Point mutations in a minibinder against an LprI-like domain protein

Target, a lysozyme inhibitor LprI-like N-terminal domain-containing protein from Gammaproteobacteria: MNFMTKTTLALLATSGLAAALISPLANAAHPSFDCAKATHEAEQLICKDAELAELDQRLAELYATLMKHTPASQQGALKTEQRGWVKGRNDCWKSDDQRGCIKAEYRSRIKELKDR

Starting binder, 73 residues: NQELEDELAYLAYRLARLRRSPAYQAYYRRRQRQGPAAARRAGNRREQQEEQAYRLYLYYQQQYQQLQRRIAQ

The two are predicted to dock like this:
Amino acid sequence: MNFMTKTTLALLATSGLAAALISPLANAAHPSFDCAKATHEAEQLICKDAELAELDQRLAELYATLMKHTPASQQGALKTEQRGWVKGRNDCWKSDDQRGCIKAEYRSRIKELKDR
Amino acid sequence: NQELEDELAYLAYRLARLRRSPAYQAYYRRRQRQGPAAARRAGNRREQQEEQAYRLYLYYQQQYQQLQRRIAQ
């Protein structure tokens, strides 16, 4: 009786490990900007699309790294360049394929920043 | 205002991207070696695309300067 009871409790313990594998939000894509404040149609689409949000995270990380290694005298120009790129990305609402336009803008910008 | 500043930033980005492009750089180097008139006599498709990149750069540069003047008024 006692050995069978101990064995039953061990099987219940293994059920707890399965719960740890059902934590999908640990790596959930989230863009670098505040989605509660997103007013542009392109931003709202990025917030709803996991692939686009992941691309935004990758770009934001590349941009932050580049900024840290940019001399202070040149940081203003890099900030202006990034602000201009964001406008171009947000203008994708004018495209027949807004999602494809945004995805292409992210992929192109990531390549540009990697080559710097 | 903010919209005009965002447009100025967009033009600055387009200029920076064009300046770094292989097509612009190739045309710029040819222009330095041969002068403007010789560089414009491009014969093949690649050289025509290089001239187009340079002309587009000049167009955006003019738009940028015009917008700066409007903002200063």

The site was a largely helical surface of the target, comprising Ala77, Thr80, Glu81, Arg83, Gly84, Trp85, Lys87, Gly88, Arg109 and Glu112, along with Arg116 in a loop. The starting binder met it with helix 1, through Glu7, Ala9, Tyr10, Tyr13, Arg17 and Arg20. All structures and binding outcomes here were computed, not measured. Each mutation was made in the binder and compared with the parent sequence, meaning the best design up to that point.

Trial 1. R14Q replaced a helix 1 arginine that had no steady contact with the target. Introducing it raised the predicted affinity, and the variant became the parent sequence. Gln14 made no steady contact either. Nearby, binder Tyr13 gained packing against target Glu112, while binder Arg17 lost its salt bridge to that residue. The benefit may have been indirect, through a small adjustment of the helix.

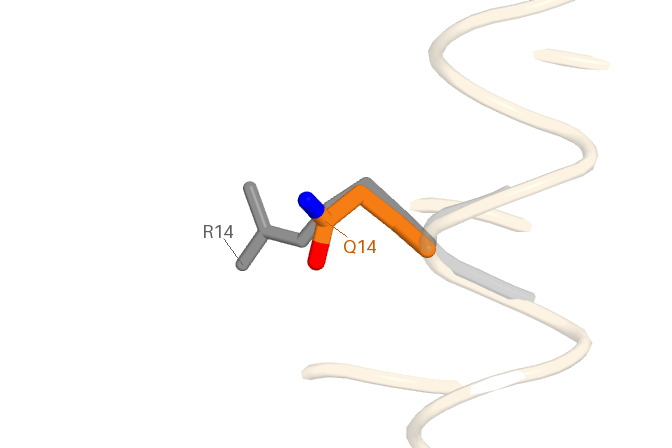
R14Q, with no target residue close enough to draw; close-ups show the old side chain in gray, the new one in orange and target residues in blue. Only one of the repeated predictions is pictured each time, with dashes for its possible hydrogen bonds; the text follows the consensus of the predictions, so the two can differ.

Trial 2. Q48R changed a helix 4 glutamine that made no lasting contact with the target. For this variant, binding probably persisted unchanged, and the parent sequence was kept. Arg48 was also out of contact, so its charge presumably mattered little.

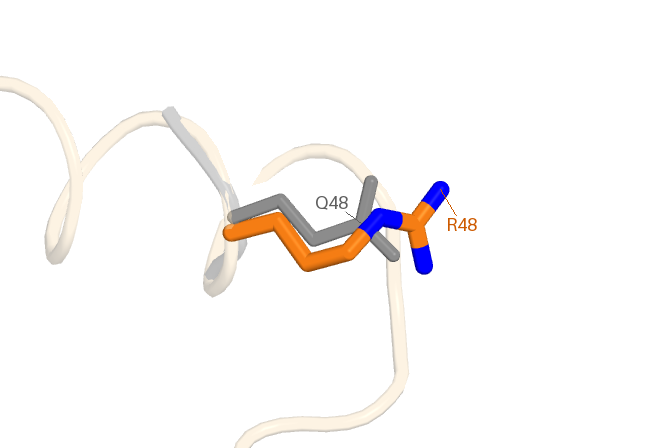
Q48R, with no target residue within drawing range.

Trial 3. R20D reversed the charge of an arginine that formed a salt bridge with target Glu81 and packed against target Arg116, despite their like charges. One would expect this variant to bind far more weakly than the parent sequence, and it was dropped. It could not be placed reliably on the target. Aspartate probably lacked the reach of arginine, and could not pair with Glu81.

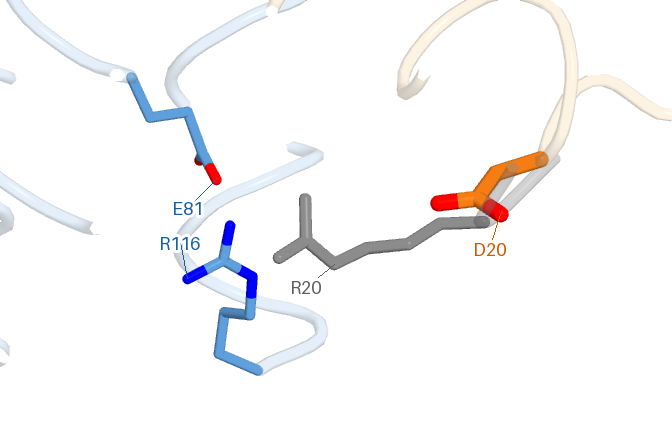
R20D beside target Glu81 and Arg116.

Trial 4. E7D shortened a glutamate that only grazed target Lys87 in the parent sequence. The mutation appeared to leave the binder about equally potent in the prediction, and was not adopted. Asp7 formed a salt bridge with Lys87, but such pairs often contribute little when water competes for both charges.

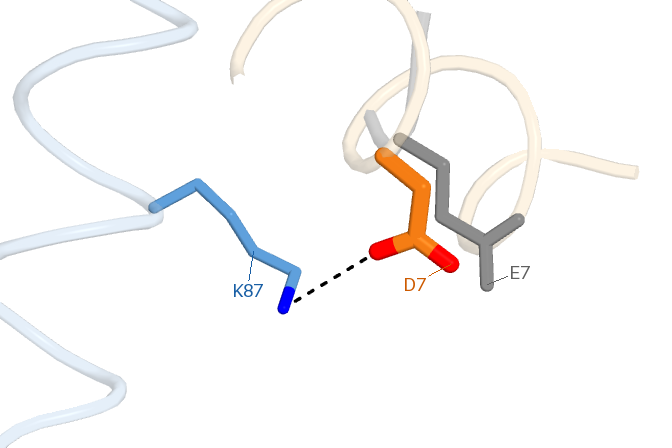
E7D beside target Lys87.

Trial 5. A16E replaced an alanine that packed against target Glu81. The variant was annotated as affinity-lowering in the prediction and was set aside. Glu16 found no steady contact, binder Arg17 lost its packing on target Glu112, and binder Arg20 lost its salt bridge to Glu81. A larger, acidic side chain facing Glu81 probably pushed this part of the helix away.

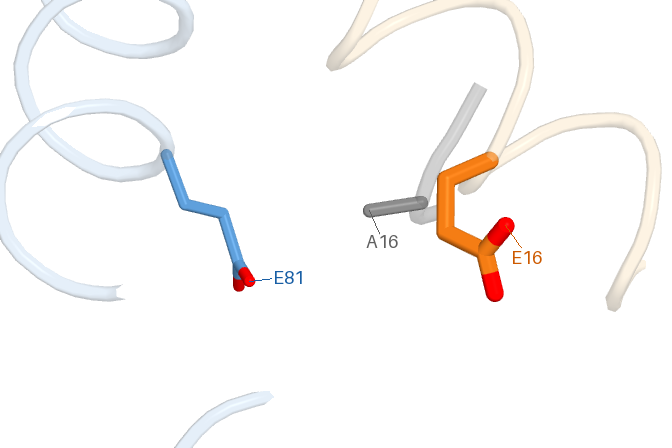
A16E beside target Glu81.

Trial 6. Y13G removed a ring that packed against target Glu81, Gly84, Trp85, Arg109 and Glu112, and whose hydroxyl could account for the hydrogen bond to Glu112. Predicted affinity after the mutation was greatly reduced, and the parent sequence stayed. No dependable binding arrangement emerged. Tyr13 had apparently served as an anchor, and glycine offered nothing in its place.

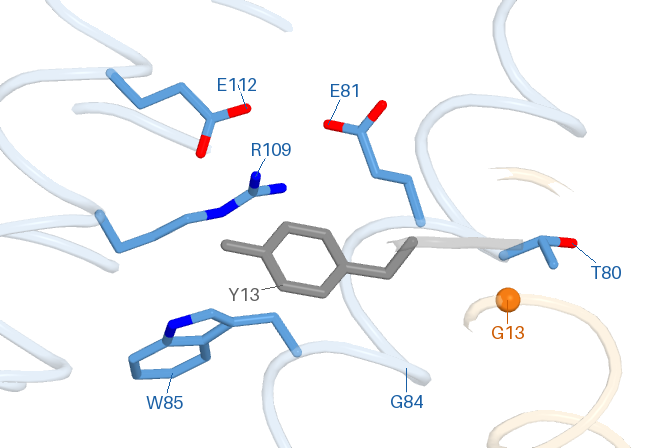
Y13G with target Thr80, Glu81, Gly84, Trp85, Arg109 and Glu112.

Trial 7. A9I enlarged an alanine that rested against target Arg83. Introducing it sharply lowered the predicted affinity, so it was discarded. The binder's position on the target became uncertain. Alanine lets helices approach closely, and the branched isoleucine probably needed more room than was available.

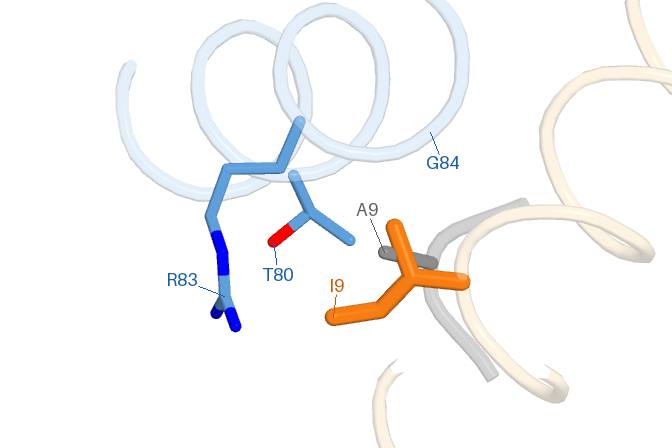
A9I with target Thr80, Arg83 and Gly84.

Trial 8. A12G took the methyl group from an alanine that lightly touched target Thr80. For this variant, binding probably deteriorated greatly, and it was not kept. Gly12 had no steady contact. So small a lost contact hardly explained the drop, although glycine may also have loosened the binding helix.

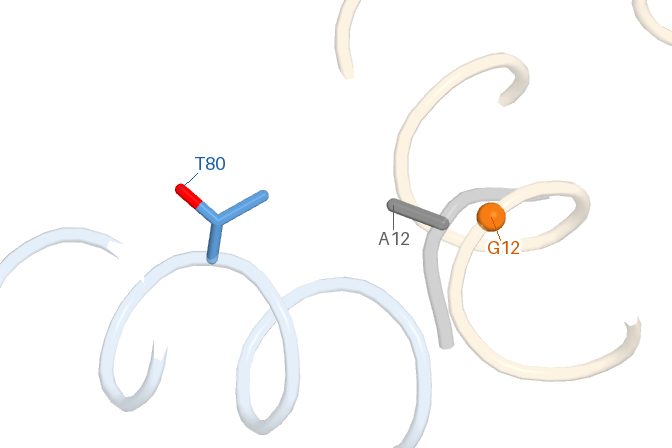
A12G beside target Thr80.

Trial 9. Y13N put a small amide in place of the tyrosine that lay against target Trp85 and its neighbors and hydrogen-bonded to Glu112. One would expect this variant to bind much more weakly, and the parent sequence was retained. The model gave no trustworthy placement. Asparagine can form hydrogen bonds, but it probably could not match the ring's reach or packing surface.

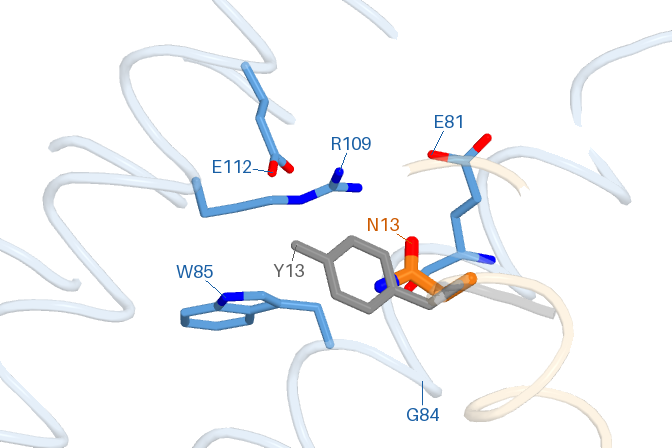
Y13N, laid onto the parent sequence's pose, with target Glu81, Gly84, Trp85, Arg109 and Glu112.

Trial 10. E5K reversed the charge of a glutamate that just brushed target Arg83. The mutation was predicted to render the binder far less potent, and was dropped. Lys5 made no steady contact. Repulsion from Arg83 may have contributed, but the contacts alone did not account for so large an effect.

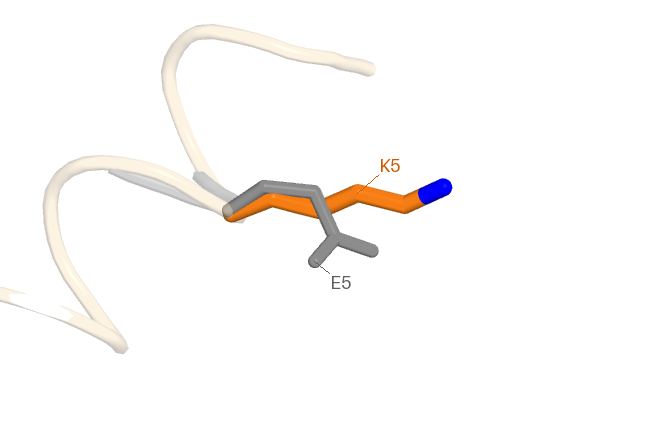
E5K, with no target residue near enough to show.

Trial 11. A9V added two methyl groups to the alanine lying against target Arg83. The variant was annotated as strongly affinity-lowering in the prediction and was not carried forward. Like the isoleucine variant, it had no reliable placement. Even this modest branch seemed too bulky, and valine also favors helices less than alanine does.

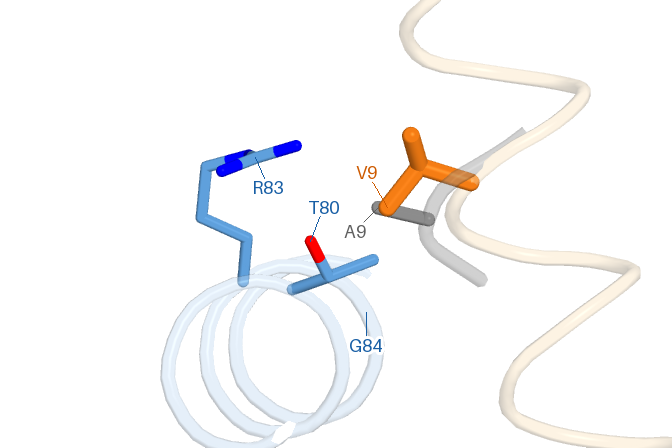
A9V with target Thr80, Arg83 and Gly84.

Trial 12. R19Y exchanged a helix 1 arginine that had no persistent target contact for an aromatic residue. Predicted affinity afterward was essentially unchanged, and the parent sequence stayed. Tyr19 did not engage the target either, which suggested that this position lay outside the binding face.

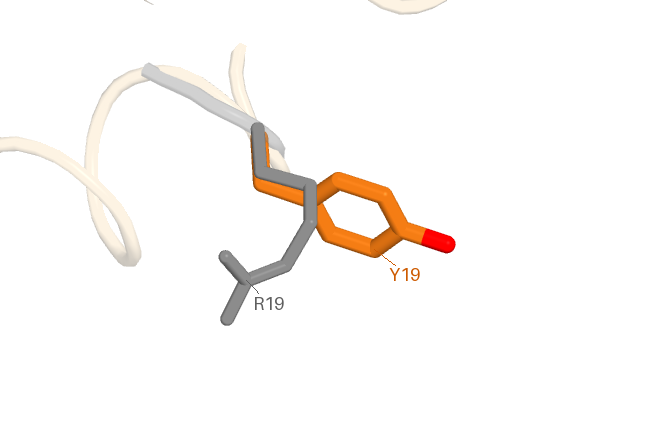
R19Y, with no target residue close enough to appear.

Trial 13. A9E placed an acid where alanine had packed against target Arg83. Introducing it lowered the predicted affinity severely, and it was discarded. No convincing complex was modelled, although the charge might have complemented Arg83. Taken with isoleucine and valine, this pointed to size as the constraint at position 9.

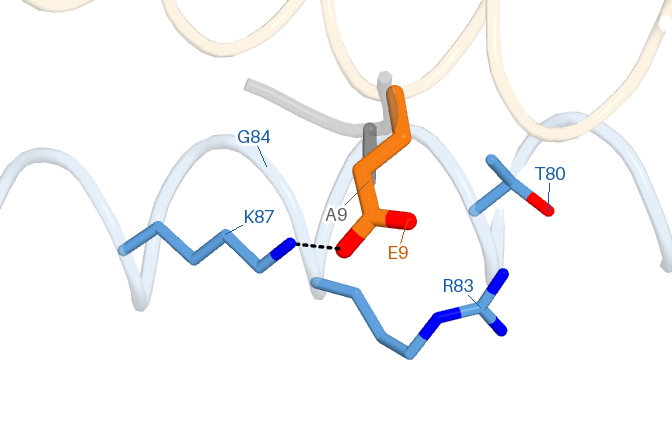
A9E with target Thr80, Arg83, Gly84 and Lys87.

Trial 14. Y13I substituted a branched hydrophobic residue for the tyrosine that covered target Gly84 and Trp85 and bonded to Glu112. For this variant, binding probably deteriorated sharply, so it was set aside. Its position on the target was unresolved. Hydrophobicity alone seemed insufficient without the flat ring and its hydroxyl.

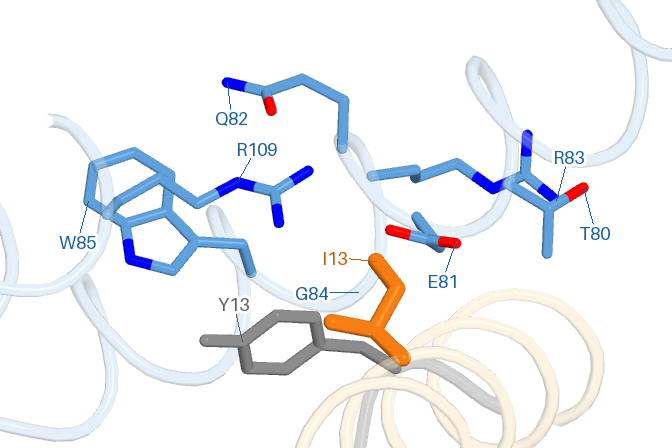
Y13I, overlaid on the parent sequence's pose, with target Thr80, Glu81, Gln82, Arg83, Gly84, Trp85 and Arg109.

Trial 15. R20P replaced the arginine that paired with target Glu81 and lay along target Arg116. One would expect this variant to bind far more weakly, and it was not adopted. Pro20 held no steady contact. As with aspartate, losing the long basic side chain was a likely cause, and proline may also have disrupted the helix.

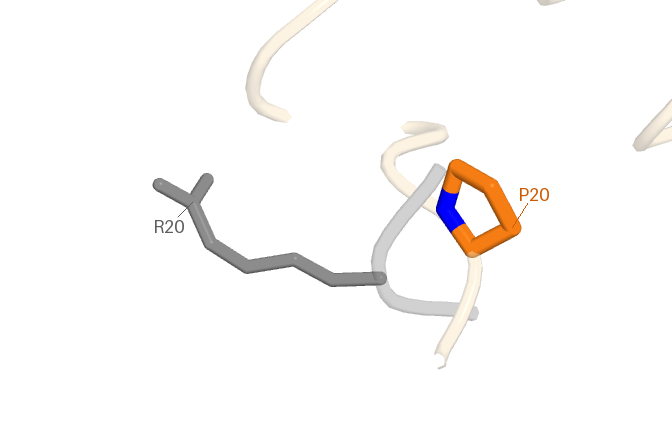
R20P, with the parent binder laid onto the variant's pose and no target residue close enough to draw.

Trial 16. Y10R replaced a tyrosine that packed against target Lys87 and Gly88. The mutation was predicted to render the binder less potent, and the parent sequence was kept. Arg10 still packed on Lys87 and formed a salt bridge with target Asp91, while binder Asp6 gained one with Lys87. However, the Gly88 contact disappeared, as did the packing of binder Tyr13 on target Glu81. The new charge pairs apparently did not repay the lost ring packing.

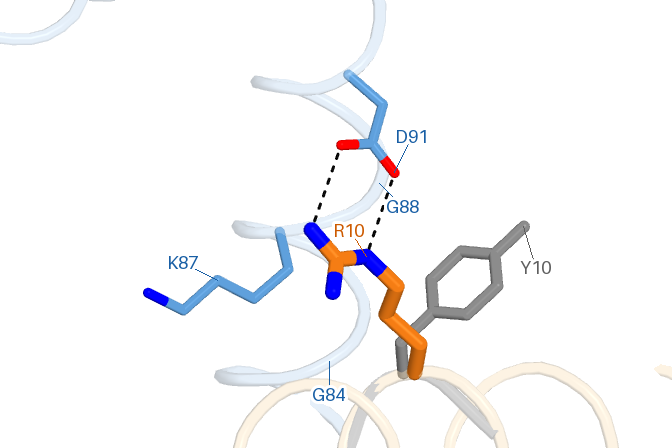
Y10R with target Gly84, Lys87, Gly88 and Asp91.

Trial 17. Y13L put leucine in place of the tyrosine that spanned the target from Glu81 to Glu112. The variant was annotated as strongly affinity-lowering in the prediction and was dropped. It could not be positioned with confidence. Leucine suits helices well, so the loss shared by all four replacements more likely reflected the missing ring and hydrogen bond, whose contributions were not separated.

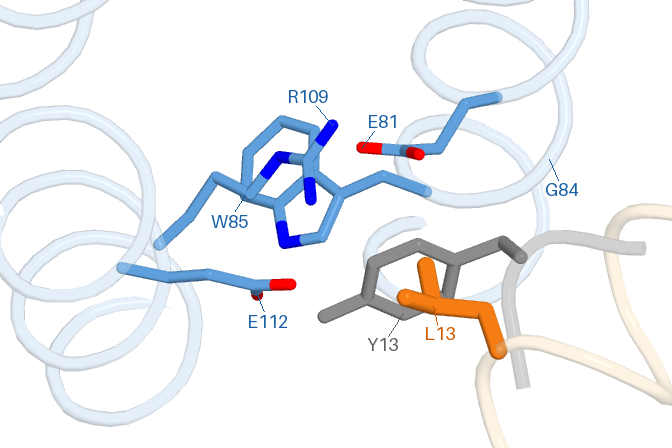
Y13L with target Glu81, Gly84, Trp85, Arg109 and Glu112.

Trial 18. A12F put a large ring in place of the alanine that skimmed target Thr80. Predicted affinity after the mutation was improved, and the variant became the parent sequence. Phe12 packed against target Ala77, Thr80 and Glu81. The ring probably covered nonpolar parts of these residues that alanine had been too short to reach.

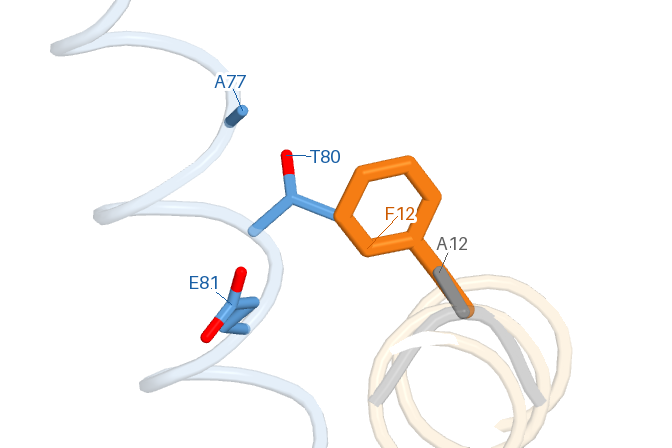
A12F with target Ala77, Thr80 and Glu81.

Trial 19. F12M exchanged the ring resting on target Ala77, Thr80 and Glu81 for a flexible chain. Introducing it lowered the predicted affinity, so Phe12 was retained. Met12 packed only on Thr80, and binder Arg20 came close to the like charge of target Arg109. Methionine probably covered this patch less fully than the broad, rigid ring.

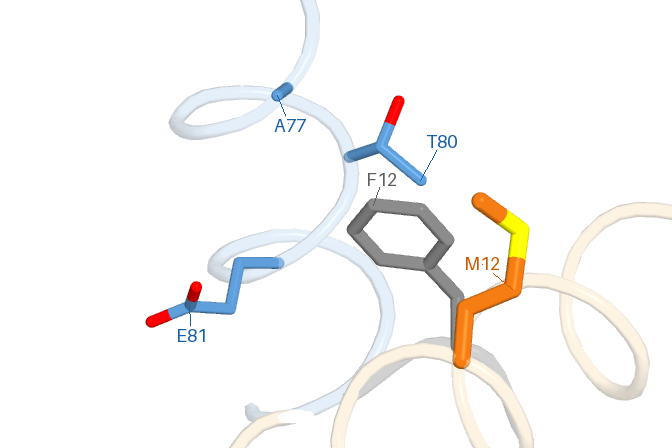
F12M with target Ala77, Thr80 and Glu81.

The best design overall was R14Q+A12F, which had a confidently modelled interface and was predicted to bind far better than the starting binder.

Final binder: NQELEDELAYLFYQLARLRRSPAYQAYYRRRQRQGPAAARRAGNRREQQEEQAYRLYLYYQQQYQQLQRRIAQ

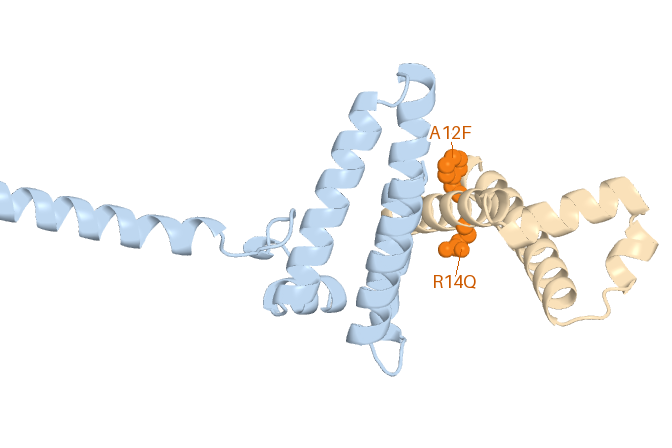
The final complex, with the target in pale blue, the binder in pale orange and the side chains that differ from the start as orange spheres.

The predictions favored one intact helix presenting three aromatic rings to this target. Binder Tyr13 lay over target Gly84 and Trp85 and hydrogen-bonded to Glu112, and none of its tested replacements was tolerated. Tyr10 covered target Lys87 and Gly88, while Phe12 covered Ala77, Thr80 and Glu81. Between the rings, alanine was favored at binder position 9, against target Arg83, and at position 16, against Glu81.

At the ends of this face, the predictions favored charges that complemented the target: binder Arg20 for Glu81, glutamate over lysine at position 5 near Arg83, and either acid at position 7 for Lys87. Binder Asp6 also paired with target Arg83, and Arg17 packed on Glu112, though neither was mutated. Outside the contacts, glutamine was preferred to arginine at position 14, and the changes at 19 and 48 made little difference. The changes to avoid were extra bulk at position 9, acids facing target Glu81, glycine or proline in the binding face, and giving up ring packing for salt bridges.